# Substitutions in a minibinder against a thioredoxin-like fold protein

An arginine, with a long hydrocarbon stem and a positively charged tip, projects from a helix at the site studied here. The target was a thioredoxin-like fold domain-containing protein from the Terrabacteria group, and the binder was a 91-residue minibinder. Every structure and binding outcome described here was computed, not measured.

Target sequence: MTKRQIEIFTADCPLCDETVQMVQELACSHCEVSIYKLRQEQEKAKRYGVNAVPAIIVNGKLVLTGKPNREQLLAAGVGQSI

Starting binder: SNSVTLPRADILRGQMVFIPDLDGENYFMRFREDKKKGIVKVIVEIYDGDVELSAIVTVPFSELKKTPSKKELRKIARLGAPELKLLKKNR

Modelled complex:
């Protein structure tokens, strides 16, 4: 299996820590999770089309904006299928 | 795809809105509703190097649509721009 790249853009916002924790709990065994501060990675965020945080990128594609639920994360490819 | 919506409900729950490349600046916005007054306070931020500068913009709640467009969000950021430019100049 190829590794899945999961990138999370965050800031000091109420929903960001909750989103990071949920992604880290659900991340598949072959997932690599990178957490970016939006303020430090503004040009990368711009290139991905990020317009709000938290935001989740899977394999270079923006898939979720805002705090997701578990079903949305699994559908986006963050977790493993059973 | 790149089709991402920003529901008002999520913005008011604490999403930070990112507006890149608006008149040579990148803007960050946080929204706080005051239901009793029927207003939304918007904290509009920029960075000058590693220093955060912020201004507060007040808009009536009725002017914040349920799914505000990029254009509408950029308009709000522009309301904070004169104060932010003055703060940046005076550093």

In the starting model, binder M16 and F18 formed backbone hydrogen bonds with target V53 and N51, respectively. Binder F18, P20, D21, N26, F28 and Y47 met the target's helical face between L38 and K46. Each trial made substitutions in the best binder so far, called the template, and was compared with it.

## Trial 1: V4→L and N26→R

Together, V4→L and N26→R were predicted to impair binding severely. In the template's loops, V4 rested on target L62 and T65, and N26 hydrogen-bonded to target Q42. The variant could not be placed reliably, so its contacts were unknown and neither substitution could be singled out. The template was retained.

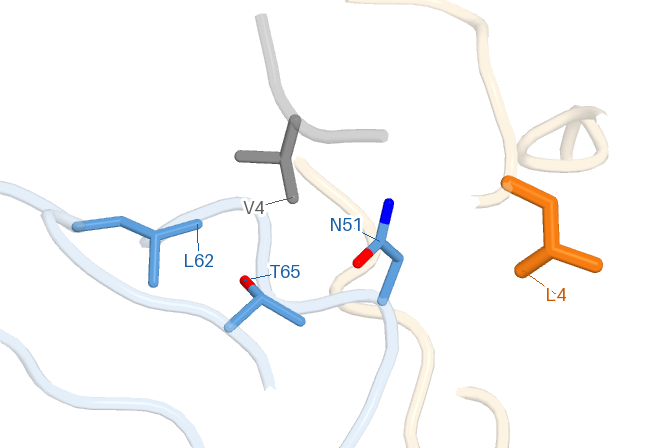
V4→L, overlaid on the earlier pose near target N51, L62 and T65, with the old side chain gray, the new one orange and target residues blue. In every panel, a dashed line is a polar contact in that particular model; the text counts only contacts that most of the models share.

## Trial 2: K70→L

The K70→L variant was predicted to bind better. K70, in the binder's second helix, had no stable partner, whereas leucine lay against target N51. Binder F18 also gained another hydrogen bond to N51. A compact nonpolar side chain may have supported this target loop better than a flexible, charged one. L70 was carried forward.

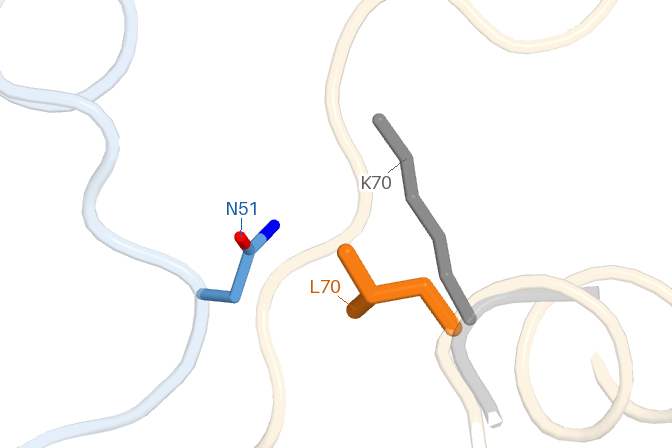
K70→L beside target N51.

## Trial 3: G14→P and Y47→A

Combining G14→P with Y47→A was inferior by the score. Proline, like the loop glycine it replaced, only grazed the target around C13 and L15. Alanine in the third strand lost the tyrosine's packing against target R39, while binder E45 and E52 formed salt bridges to that arginine. Either lost packing or proline's restricted backbone could have outweighed those gains, and both substitutions were dropped.

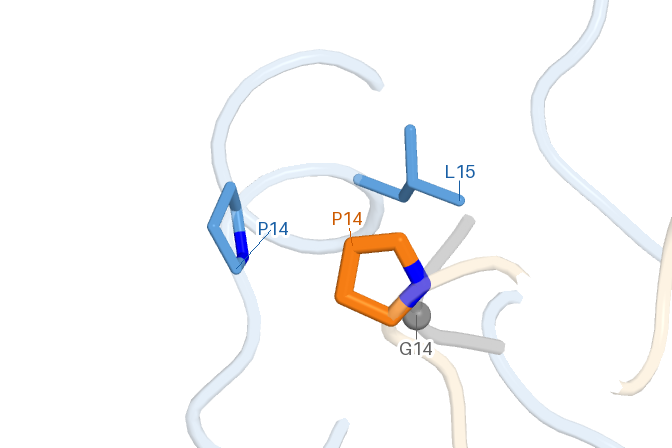
G14→P beside target P14 and L15.

## Trial 4: G14→T and V17→Q

With G14→T and V17→Q, the design was predicted to bind far worse. Threonine reached target A52, while glutamine, like valine, only skimmed target N51 and A52. The binder shifted, gaining some contacts but losing the packing of its D21 on target K46 and its L70 on target N51. This rearrangement may explain the result, and the pair was discarded.

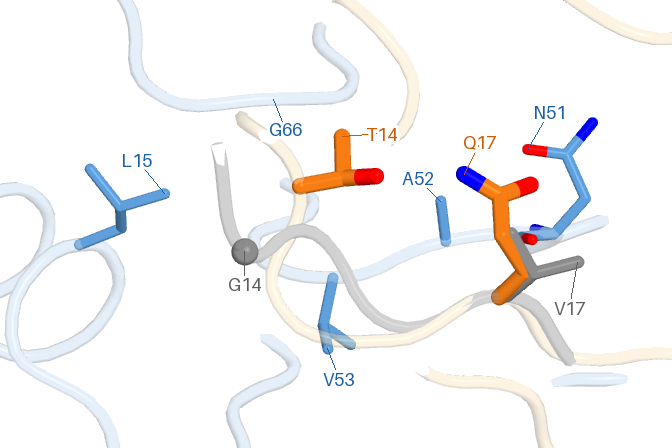
G14→T and V17→Q near target L15, N51, A52, V53 and G66, with the old binder overlaid on the new pose.

## Trial 5: V4→Y and F18→M

The pair V4→Y and F18→M was expected to reduce affinity. Tyrosine packed against target T65, whereas the template's valine only brushed target N51. In the first strand, methionine kept the hydrogen bonds to N51 and the packing on target L38 and A45, but exchanged packing on Q42 and N51 for K46. The ring may have filled this space better, although its effect was not isolated. Neither substitution was kept.

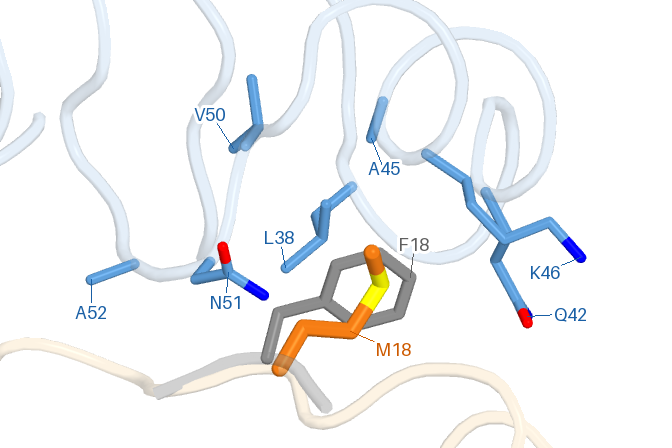
F18→M among target L38, Q42, A45, K46 and N51.

## Trial 6: D10→Q

D10→Q left predicted binding essentially unchanged. In the binder's first helix, aspartate had scarcely reached target L15, while glutamine packed against target G66 and hydrogen-bonded to the K67 backbone. Binder R13 also came near the like-charged K67, possibly offsetting the gain. The template kept D10.

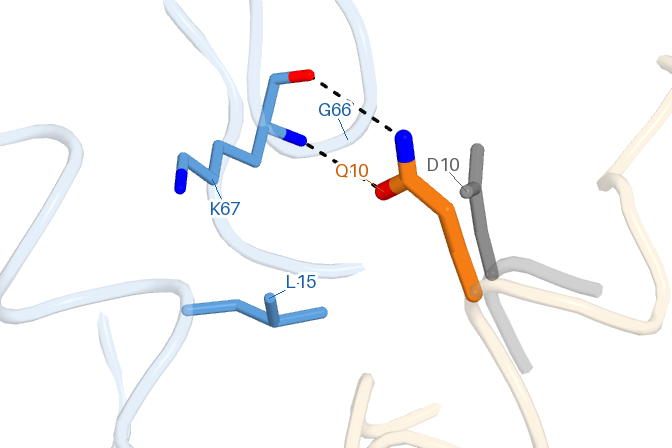
D10→Q beside target L15, G66 and K67.

## Trial 7: V4→S

By the score, V4→S was comparable to the template. Valine's glancing contact with target N51 disappeared, and serine found no lasting partner. This loop position therefore appeared to contribute little, and V4 stayed.

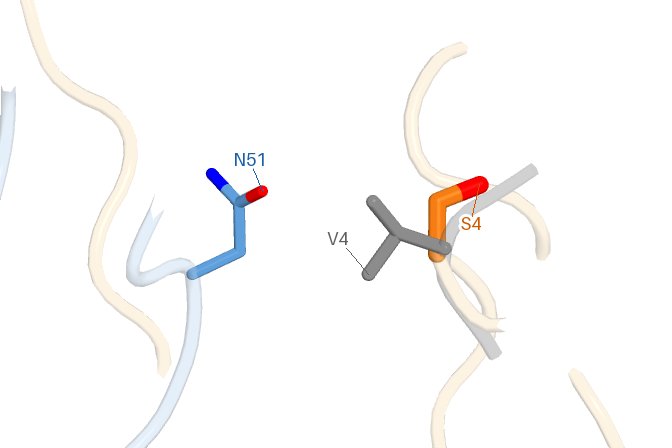
V4→S near target N51.

## Trial 8: Q15→M and Y47→V

Q15→M together with Y47→V was predicted to improve binding. Both positions kept their partners, target A52 and R39, respectively. Around R39, binder M16 gained packing and binder E45 a salt bridge, although the like-charged binder R30 also drew close. Methionine may have suited the nonpolar A52, and the smaller valine may have made room around the arginine. Their contributions were not separated, and both entered the template.

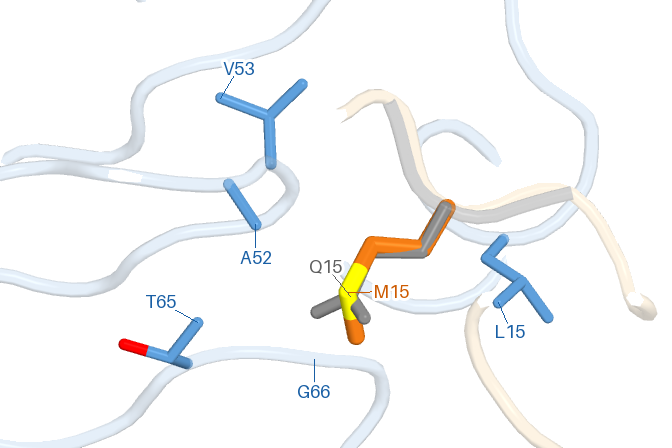
Q15→M among target L15, A52, V53, T65 and G66.

## Trial 9: N26→R

On its own, N26→R was expected to reduce affinity sharply. Arginine replaced the hydrogen bond to target Q42 with packing and formed a salt bridge with target E43. It also brought positive charge near target K46, against which binder D21 no longer packed. The new salt bridge apparently could not repay these costs. N26 stayed, and the result suggested that N26→R was enough to account for trial 1.

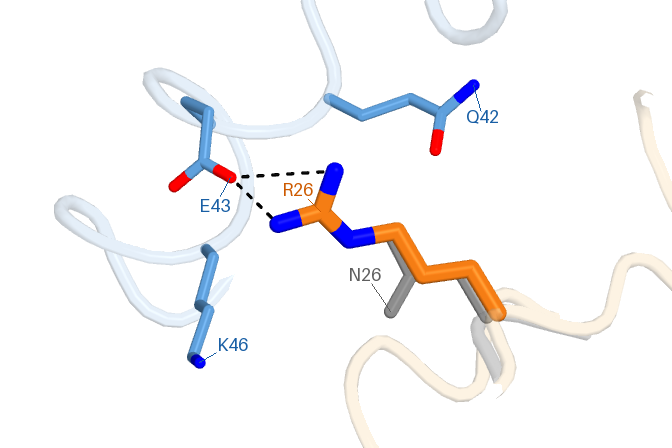
N26→R beside target Q42, E43 and K46.

## Trial 10: R13→E

The charge reversal R13→E made little difference to predicted binding. Both side chains lay against target L15, while binder M15 moved from target A52 to G66. The hydrocarbon stem common to arginine and glutamate probably mattered more here than charge. R13 was retained.

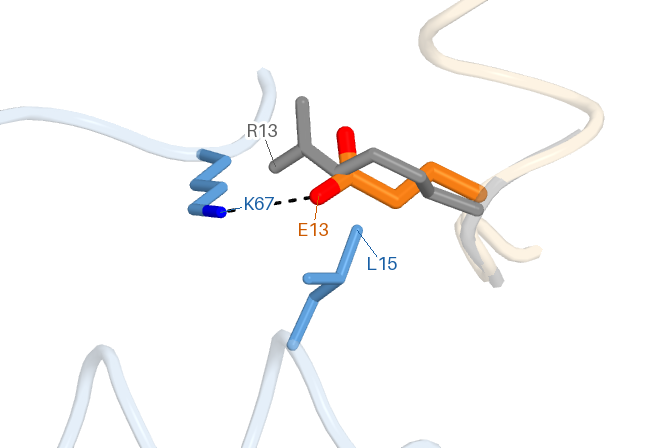
R13→E near target L15 and K67.

## Trial 11: V17→A

V17→A was inferior by the score. Both residues made only marginal contact with target N51 and A52, and binder M15 gained packing on target G66, so the contacts did not explain the result. Valine favors strands more than alanine does and may have steadied the backbone between binder M16 and F18. The template kept V17.

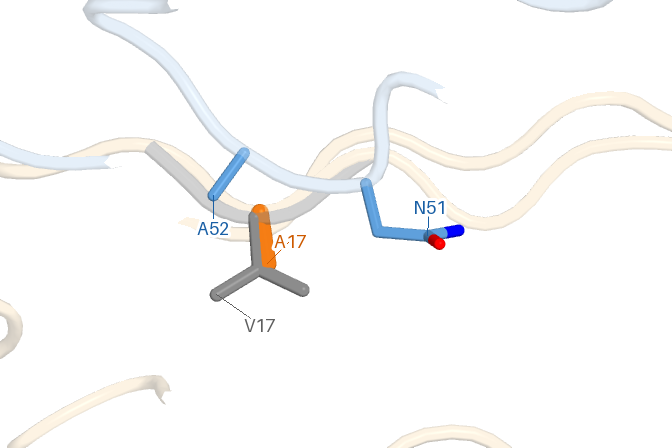
V17→A beside target N51 and A52.

## Trial 12: D10→Q

Repeated on the template carrying M15 and V47, D10→Q was expected to enhance affinity. Where aspartate had only brushed target L15, glutamine packed against L15, G66 and K67 and hydrogen-bonded to the K67 backbone. Binder R13 again approached K67, but now also formed a salt bridge with target E18. The broader packing and added charge pair may explain the difference from trial 6. Q10 was carried forward.

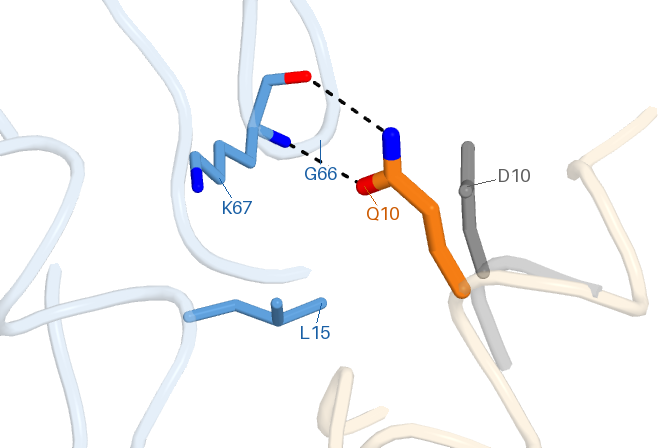
D10→Q with target L15, G66 and K67.

## Trial 13: M16→Q

M16→Q was predicted to impair binding greatly. Methionine had packed against target A11, R39 and V53 while pairing its backbone with V53. With glutamine, no dependable arrangement of the complex emerged. Although similar in length, its polar amide was probably a poor match for this largely nonpolar spot. The substitution was rejected.

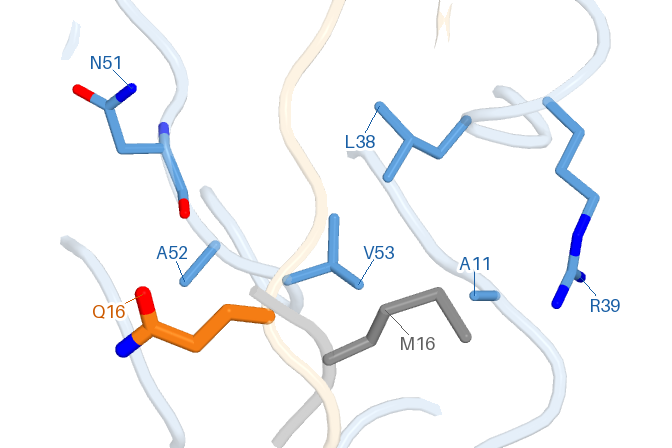
M16→Q, overlaid on the earlier pose among target A11, L38, R39 and V53.

## Trial 14: M16→F

The M16→F variant was far inferior by the score. It had no reliable placement, so the fate of the contacts with target A11, R39 and V53 was unknown. Together with trial 13, this suggested that the position needed a slender, flexible shape as well as nonpolar character. M16 remained.

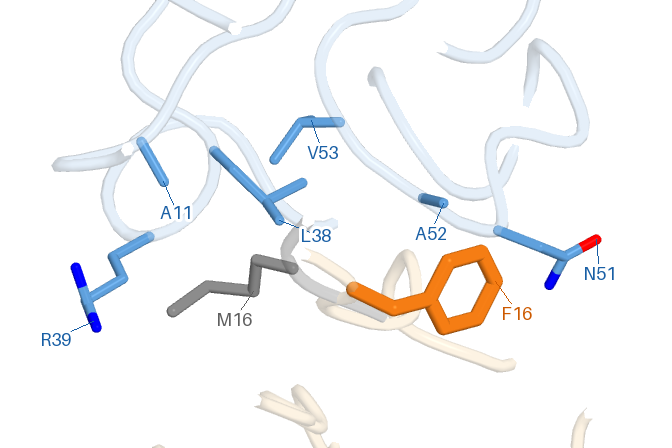
M16→F, overlaid on the earlier pose among target A11, L38, R39 and V53.

## Trial 15: D21→F and N26→L

A design with D21→F and N26→L was predicted to bind much worse. Nonpolar side chains could supply neither the salt bridge from binder D21 to target K46 nor the hydrogen bond from binder N26 to target Q42. The modelled complex was too uncertain to show new contacts. Either loss could have been responsible, and both original residues stayed.

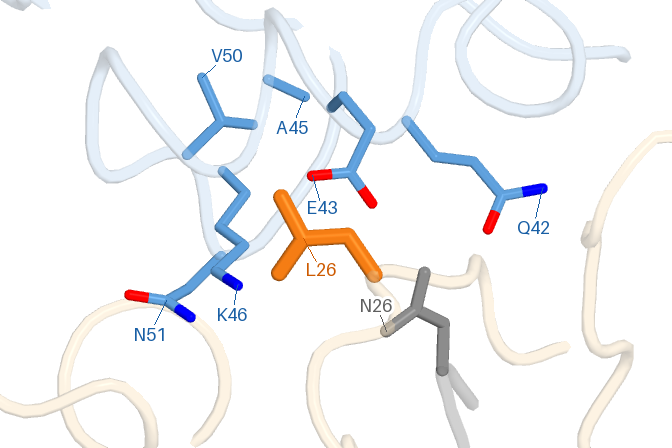
N26→L, overlaid on the earlier pose near target Q42, E43, A45 and K46.

## Trial 16: F28→A

F28→A was expected to reduce affinity drastically. From the binder's second strand, the ring had spanned target L38, R39 and Q42, while the alanine variant yielded no trustworthy binding geometry. A lone methyl group probably left a gap against this helical surface. F28 was kept.

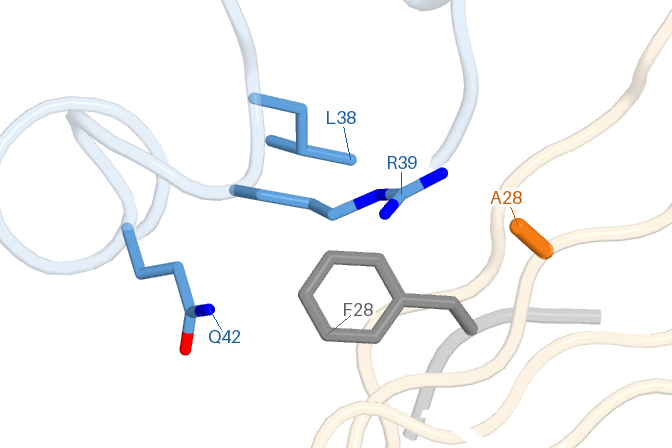
F28→A, overlaid on the earlier pose beside target L38, R39 and Q42.

## Trial 17: E45→A

Predicted affinity was about the same after E45→A. Glutamate in the third strand had formed a salt bridge with target R39, and alanine made no persistent contact. The bridge seemed dispensable, perhaps because binder E52 could also pair with that arginine. The template was unchanged.

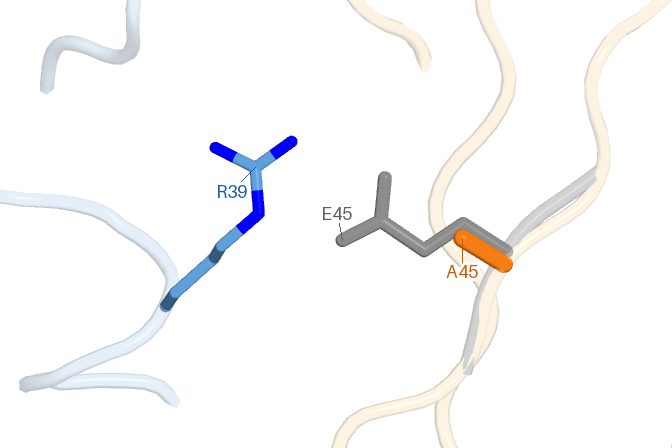
E45→A near target R39.

## Trial 18: G14→N and F28→Y

G14→N combined with F28→Y was predicted to bind worse. Asparagine packed against target C13, which glycine had only grazed. Tyrosine still covered target L38 and R39 but hydrogen-bonded to Q42 instead of packing on it, and binder M16 moved from target R39 to L38. Either the added hydroxyl or the loss of glycine's flexibility could have disturbed the fit. Neither substitution was adopted.

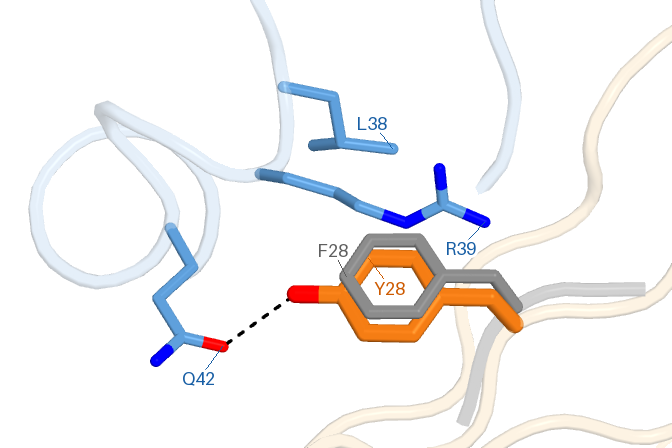
F28→Y beside target L38, R39 and Q42.

## The resulting design and the target's preferences

The best design was that of trial 12, carrying D10→Q, Q15→M, Y47→V and K70→L. It was predicted to bind far better than the start, and its interface was modelled with confidence.

Final binder: SNSVTLPRAQILRGMMVFIPDLDGENYFMRFREDKKKGIVKVIVEIVDGDVELSAIVTVPFSELKKTPSLKELRKIARLGAPELKLLKKNR

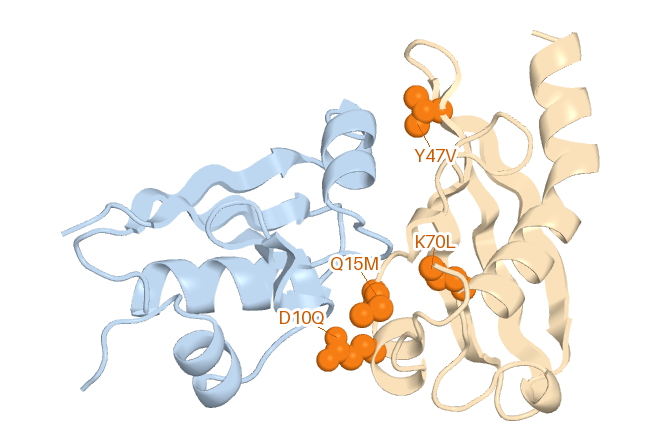
The whole final complex, with the target pale blue, the binder pale orange and side chains that differ from the start as orange spheres.

The predictions favored a nonpolar center held by backbone hydrogen bonds to target N51 and V53. On the binder, this meant flexible methionine at 16 and phenylalanine at 28, probably with phenylalanine at 18, both rings meeting target L38 and Q42. Beside them, short polar residues were preferred, with binder N26 bonding to target Q42 and, less certainly, binder D21 pairing with target K46. Predicted gains came from binder L70 against target N51, from M15 and V47 as a pair, and, once that pair was present, from Q10 reaching the target K67 backbone.

Binder positions 4, 13 and 45 each tolerated a single substitution, and added salt bridges did not ensure better predicted binding. The predictions disfavored glutamine or phenylalanine at binder position 16, alanine at 17 or 28, arginine at 26 near target K46, and making both 21 and 26 nonpolar. They also leaned toward keeping binder G14, although it was only ever replaced alongside another residue.